The starting design was a 77-residue minibinder that lay with its first and third helices against a mostly helical face of ribonuclease VapC from Alphaproteobacteria.

Target: MVVDTSAIVAILNQEPDALAIAQRLAGKQQILMSAATLMECGTVIVRRYGAAGTAELTGLLARLRVTIVALSAEHAQVGIEAYALYGRGTGHRANLNMGDCFAYALAKTRNLPLLFKGDDFIHTDIEPALKPA

Starting binder: QSPLVRFIAAIIEDVRNGDADGAVARLRGLTPRDYRDIAIETLEIYAHAAKDRQQSVRELLALLKDVNAELSAEEDN

A model of the two together, with the target as the first chain:
């Protein structure tokens, strides 16, 4: 599966759905993250917790055995297309920001489900790794 | 929530209340072994909170892992 920033931040912040997200990440499935998603996630954590928060992020990603995937030209093109369909300013319910498009592009190009939190990706053509309650 | 998520939530509640014996008893009741292994892995992932608010979960997790290993060894006999 591919992971979005929103899922990782939910665990690190101990948000109400952190346990369900953690349970979905448990097991033997391969977990992928775009390098661009990693940078987005890292800046969110630094903004909230300072540089000290990066140790917990690094430890979590190592625990999960996350494979970091480089952002390719194909990913960039798919991300631009996703933004044109689902992005801010389109009026689409998904209302994706640029960061969402990095995770979308990897999940779309690999034909893998995406693990996310919130009301954005559920309105796209991406398969959710965890169904909303 | 899944039944397993609700069960793990109950273990976390025991830990927050300082009830180590209660947390161990719940884990012992979780069968088959694969469910215990997933529960332990879930707790390990969950314990990667930013800041120290999960210190008690981390400390108790070592005990729960030891209990799970003991149960797994008994099941292999």
């Amino acid at each position: 599966m591919v992971v979005d920033t929103s899922a990782i931040v939910a665990i690190l912040n101990q948000e109400p759905d952190a346990l369900a997200i953690a349970q979905r990440l448990a097991g033997k499935q391969q977990i992928l993250m775009s390098a661009a998603t990693l940078m987005e996630c890292g800046t969110v954590i630094v903004r909230r917790y300072g540089a000290a928060g990066t140790a917990e992020l690094t430890g979590l990603l190592a625990r999960l055995r996350v494979t970091i995937v480089a952002l390719s030209a194909e990913h960039a093109q798919v991300g631009i297309e996703a933004y044109a369909l689902y992005g801010r300013g389109t009026g689409h319910r998904a209302n994706l920001n640029m960061g969402d498009c990095f995770a979308y592009a990897l999940a779309k190009t690999r034909n893998l489900p995406l693990l996310f939190k919130g009301d954005d990706f559920i309105h796209t053509d991406i398969e959710p790794a965890l169904k909303p309650a | 929530q899944s039944p397993l998520v609700r069960f793990i939530a109950a273990i976390i509640e025991d830990v927050r209340n300082g009830d180590a014996d209660g947390a161990v008893a719940r884990l012992r009741g979780l069968t088959p072994r694969d469910y215990r292994d997933i529960a332990i892995e879930t707790l390990e992932i969950y314990a990667h909170a930013a800041k120290d608010r999960q210190q008690s979960v981390r400390e108790l997790l070592a005990l729960l892992k030891d209990v799970n290993a003991e149960l797994s060894a008994e099941e292999d006999n």

From helix 1, the binder's Val5, Ile8 and Ile12 gathered around target Leu19. Along helix 3, Ile38, Glu41, Thr42 and Ile45 covered the target's Ala22 to Gly27 stretch, Tyr46 lay against target Gln14, Ala18 and Leu19, and Glu44 paired with target Arg63. All structures and outcomes here were computed, and none came from an assay. Each variant was built on the best design so far and compared with it.

I38R+H48N+Q54F was expected to reduce affinity. Arg38 added hydrogen bonds to the target backbone at Gln23 and Ala26, and Phe54 reached target Gln14, which the binder's Ala49 let go. Asn48 traded histidine's packing against target Gly59 and Leu60 for contact with Arg63. The gains apparently did not repay the losses.

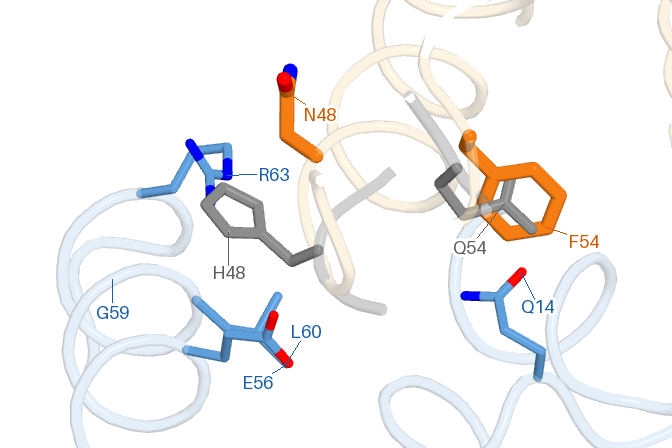
H48N and Q54F near target Gln14, Leu60 and Arg63, with old side chains gray, new ones orange and target residues blue. Dashes in these pictures mark polar contacts in a single prediction; the text goes by what most predictions agree on, which may be fewer bonds.

For E41F+H48R+Q54G+R58M, a large reduction in affinity was expected. The binder could not be placed reliably, leaving no new contacts to read. Phenylalanine cannot reproduce Glu41's hydrogen bond to the backbone of target Gly27, one possible cause among four mutations.

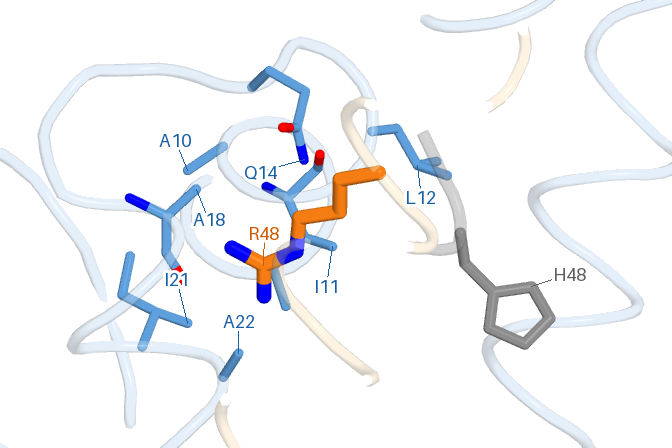
H48R laid onto the earlier design's pose, with target Ile11, Leu12, Gln14 and Ala18.

G29A+Y46F+H48A+K51P was expected to enhance affinity, and all four mutations were carried forward. Phe46 kept tyrosine's contacts with target Gln14, Ala18 and Leu19, suggesting that the hydroxyl was dispensable. Ala48 and Pro51 only grazed the target, and Ala29 stayed clear. The binder's Ala49 shifted from target Gln14 onto Ile11 and Leu12, while its Leu4 met target Gln23. Better hydrophobic seating may have helped, though no single mutation could be credited.

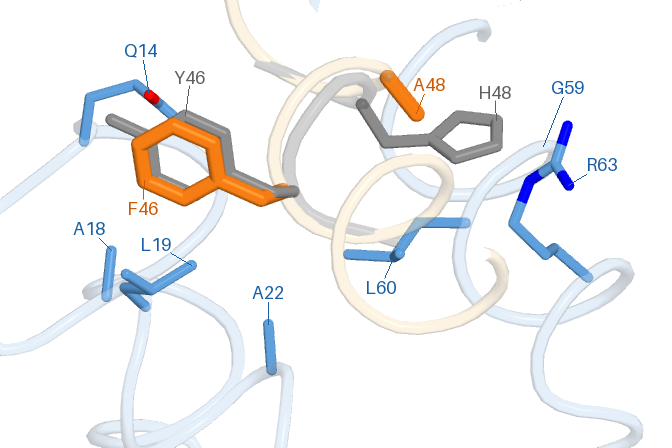
Y46F and H48A with target Gln14, Ala18, Leu19, Leu60 and Arg63.

With F46L+A49L+R53K+Q54K, expected affinity fell sharply. Leu49 reached target Leu60 and Lys53 formed a salt bridge with target Glu56, but binder positions 46, 50, 53 and 54 all lost hold of target Gln14. Releasing that loop probably cost more than the new contacts returned.

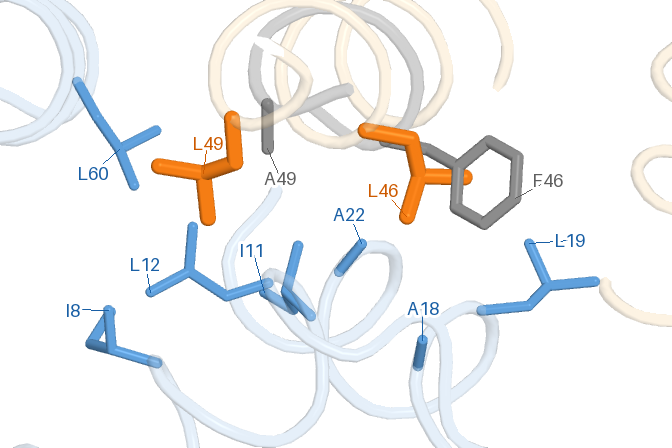
F46L and A49L among target Ile11, Leu12, Ala18, Leu19 and Leu60.

A9Q+E41F was expected to reduce affinity greatly, and gave no trustworthy pose. Ala9 had only brushed target Leu19, whereas Glu41 had bonded to the target backbone. This second loss involving Phe41 hinted that a bulky nonpolar ring suited that site poorly, although Gln9 may have contributed.

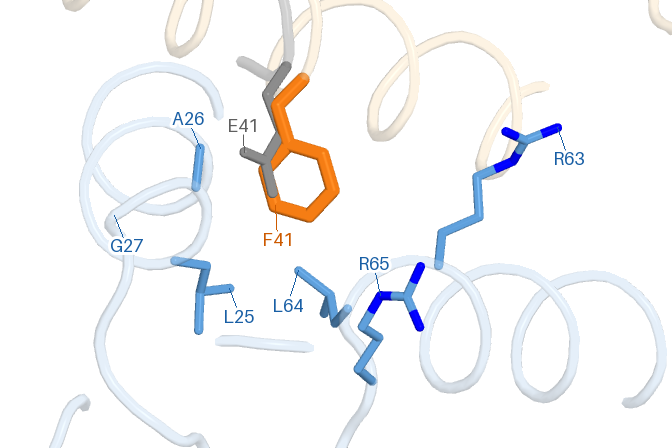
E41F beside target Leu25, Ala26, Gly27 and Leu64.

A steep reduction in affinity was also predicted for F7R+Y35D+A49G. Gly49 barely reached target Ile11 and Leu12, and the binder's Val5 slipped off target Leu19 and Ala20. Positions 7 and 35 had no steady target contact before or after, so replacing an aromatic residue with a charged one may have disturbed the binder's own packing.

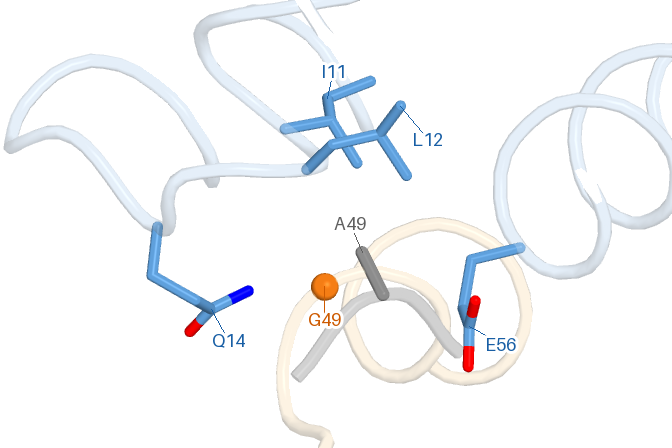
A49G facing target Ile11, Leu12, Gln14 and Glu56.

F46Y+A49M+R53H lowered expected affinity by a wide margin. Tyr46 preserved the ring's contacts, while Met49 left target Ile11 and reached Glu56. His53 lost arginine's hydrogen bond to the backbone of target Asn13, and both it and binder Gln54 came away from target Gln14. Again, a looser grip on that loop seemed a likely cause.

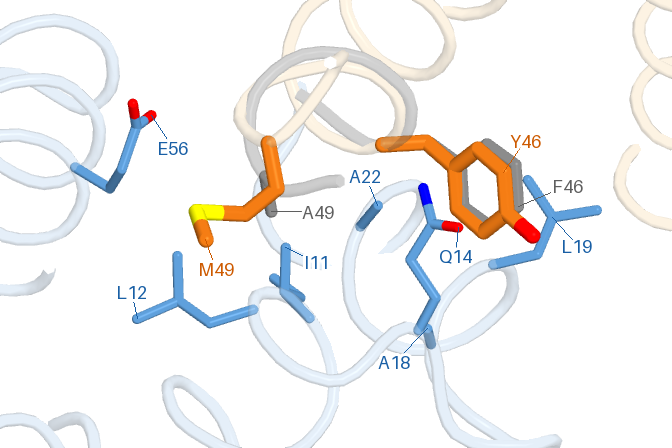
F46Y and A49M with target Leu12, Gln14, Leu19 and Glu56.

A48V+A49W+Q54H was expected to reduce affinity severely. No dependable pose emerged to show why. Ala49 had fitted against target Ile11 and Leu12, and Gln54 had bonded to target Gln14, so crowding and a lost polar contact were both plausible.

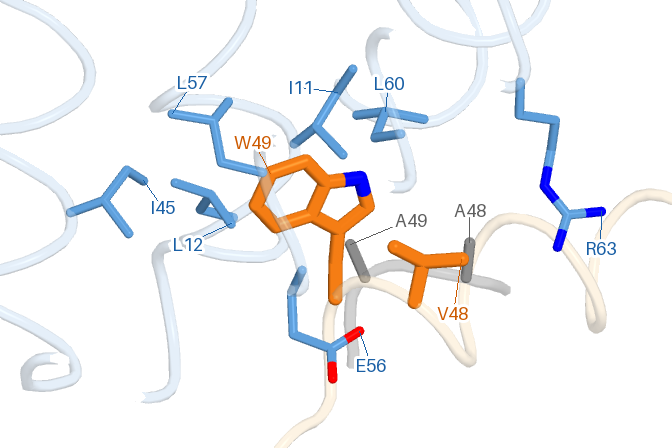
A49W and A48V near target Ile11, Leu12, Glu56 and Leu60.

A49G+A50G left expected affinity essentially unchanged and was not kept. The binder loop gave up its methyl packing against target Ile11, Leu12 and Gln14, but the Gly49 backbone gained a hydrogen bond to that glutamine, perhaps an even trade.

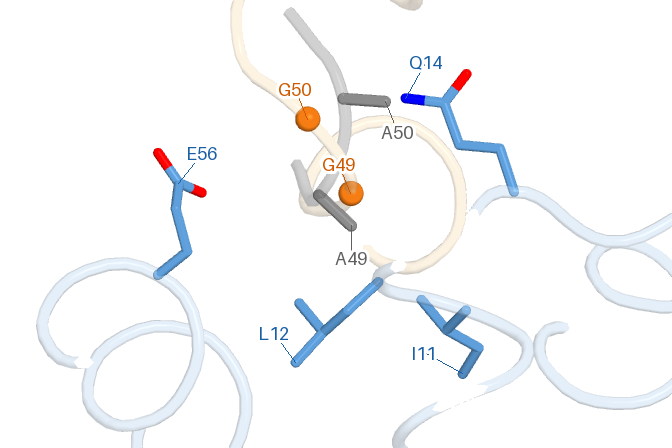
A49G and A50G opposite target Ile11, Leu12 and Gln14.

For A9K+F46Q+R53F, the prediction was a large reduction in affinity, with the binding pose uncertain. Phe46 had covered target Ala18 and Leu19, and Arg53 had bonded to the backbone of target Asn13. Making the first polar and the second nonpolar may have mismatched both sites.

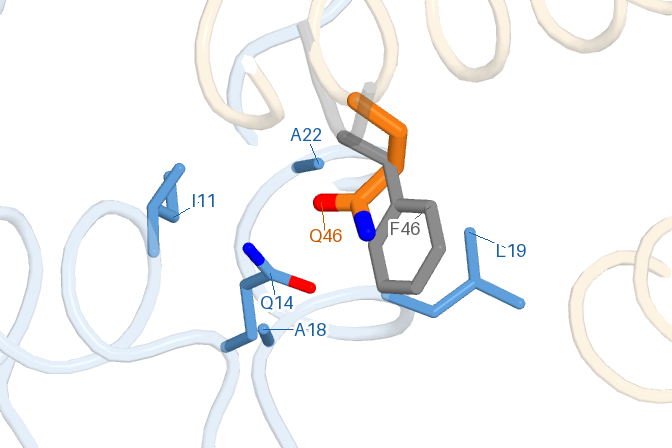
F46Q with target Gln14, Ala18, Leu19 and Ala22.

D34E+E41D+F46Y was expected to make little difference to affinity, so the best design so far stood. Asp41, though shorter, still reached the backbone of target Gly27, and Glu34 stayed off the interface. Tyr46 added a hydrogen bond to target Gln14 as binder Arg53 stopped packing there. These conservative exchanges appeared to be tolerated.

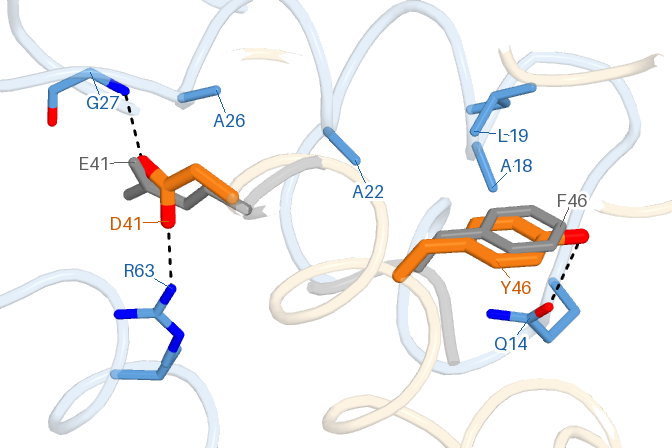
F46Y and E41D alongside target Gln14, Leu19, Ala26 and Gly27.

Reduced affinity was expected from E41Q+F46M+A49L. Gln41 retained the bond to target Gly27, and Leu49 spread across target Ile8, Ile11, Leu12 and Leu60. Yet the binder's Met46, Arg53 and Gln54 lost their packing against target Gln14. As with the earlier Leu49 variant, extra hydrophobic contact seemed a poor substitute for holding this loop.

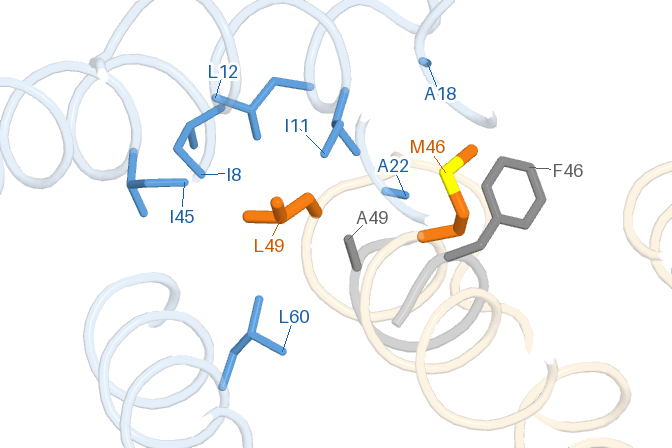
A49L and F46M among target Ile8, Ile11, Leu12, Ala18 and Leu60.

E44W+P51S was expected to reduce affinity drastically, and the complex could not be modelled with confidence. Tryptophan cannot form Glu44's salt bridge with target Arg63, while serine may have relaxed a backbone that Pro51 had constrained at the start of helix 4. The two effects could not be separated.

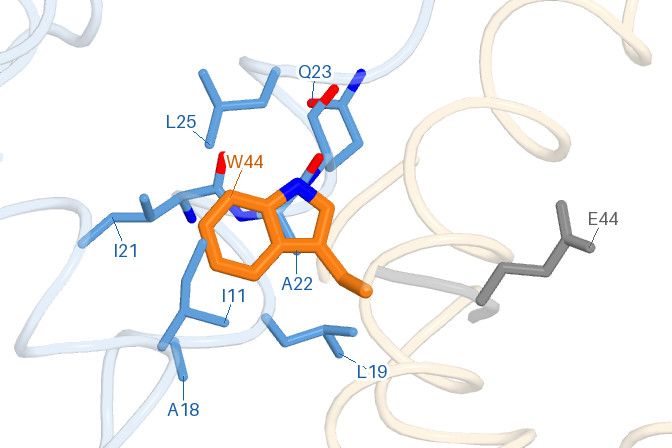
E44W laid onto the earlier design's pose, with target Ala18, Leu19, Ala22 and Leu25.

With I12V+T42A, expected affinity went down. Val12 still touched target Leu19, but Ala42 lost threonine's contact with target Ala22 and kept only Gln23. Trimming both side chains probably left the interface less well filled.

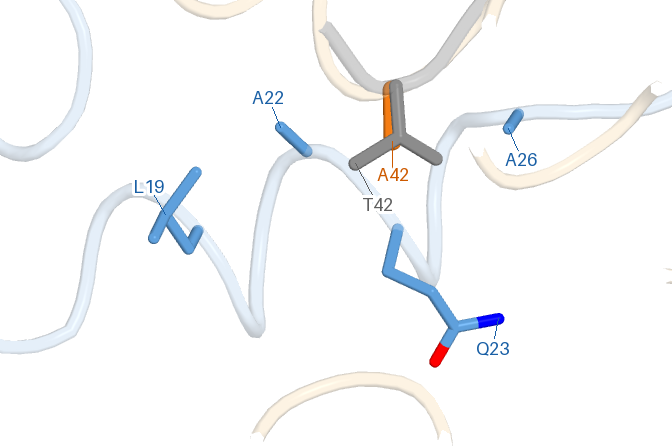
T42A against target Leu19, Ala22, Gln23 and Ala26.

V15Y+A49G was expected to enhance affinity and became the best design so far. Tyr15 made no steady target contact, and Gly49 only skimmed the surface where alanine had packed. Nearby, however, binder Glu44, Ala48 and Pro51 settled against target Arg63, Leu60 and Glu56, respectively. Glycine may have allowed closer seating, but its earlier variants had brought no gain, so an indirect role for Tyr15 remained possible.

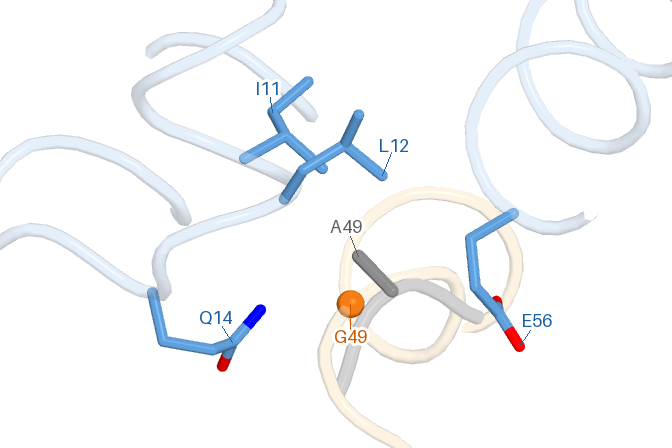
A49G near target Ile11, Leu12, Gln14 and Glu56.

For D34E+Y35D+E41D, enhanced affinity was expected, and these mutations were kept. Asp41 preserved the contacts with target Ala26 and Gly27, binder Ile45 gained target Arg63, and positions 34 and 35 remained outside the interface. The contacts explained little here. D34E and E41D had been neutral alongside F46Y, which pointed tentatively to Asp35, and Arg7 now looked the likelier culprit in the earlier Y35D variant.

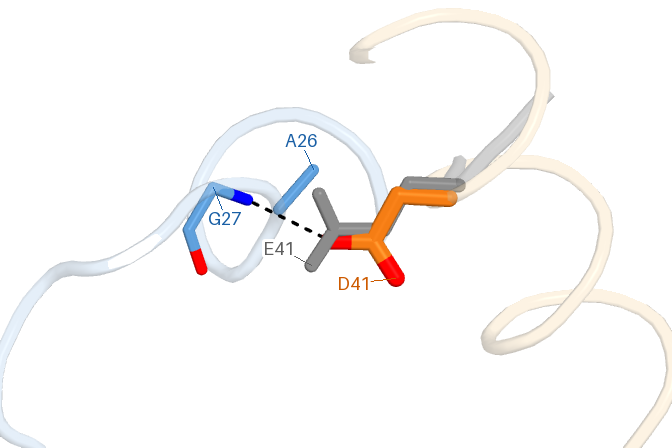
E41D beside target Ala26 and Gly27.

I38L+G49W was expected to reduce affinity. Leu38 stayed on target Ala26, while Trp49 bonded to the backbone of target Leu12 and packed against the target's Tyr49, Gly53 and Glu56. Meanwhile, binder Asp41 lost its bond to target Gly27, and Pro51 left target Glu56. Accommodating the indole may have shifted the rest of the binder.

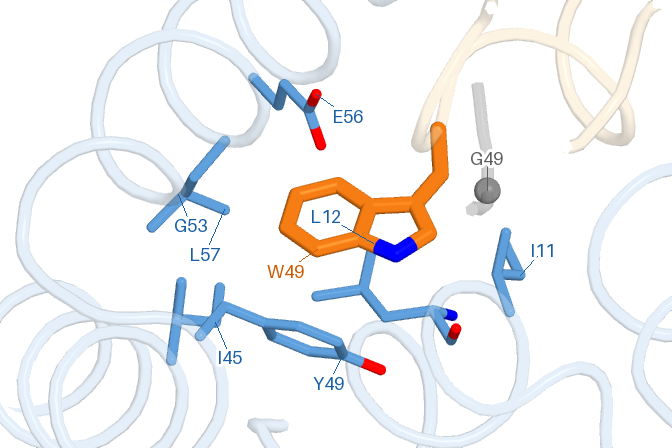
G49W among target Leu12, Tyr49, Gly53 and Glu56.

The best design overall carried V15Y+G29A+D34E+Y35D+E41D+Y46F+H48A+A49G+K51P, which together were expected to enhance affinity greatly over the start, with a confidently modelled interface.

Final binder: QSPLVRFIAAIIEDYRNGDADGAVARLRALTPREDRDIAIDTLEIFAAGAPDRQQSVRELLALLKDVNAELSAEEDN

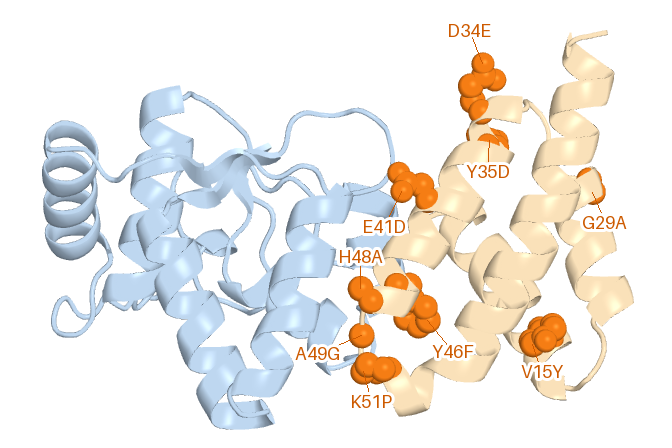
The whole final complex, with the target pale blue, the binder pale orange and side chains that differ from the start as orange spheres.

Against this target, the predictions favored a well-filled hydrophobic center: binder Val5, Ile8 and Ile12 around target Leu19, and binder Ile38, Thr42 and Ile45 over the patch formed by target Ala22, Leu25, Ala26 and Leu64. Position 46 did best as phenylalanine or tyrosine, which joined Gln54 in holding target Gln14. At the edges, they favored an acidic side chain at 41 for the backbone of target Gly27, glutamate at 44 for target Arg63, and small residues at 48 and 49 leading into Pro51.

They argued against bulk at binder position 49, large aromatics at 41 or 44, a nonaromatic residue at 46, trimming 12 and 42 together, and releasing target Gln14 in exchange for more packing elsewhere. Because every variant combined mutations, each of these preferences remained an inference.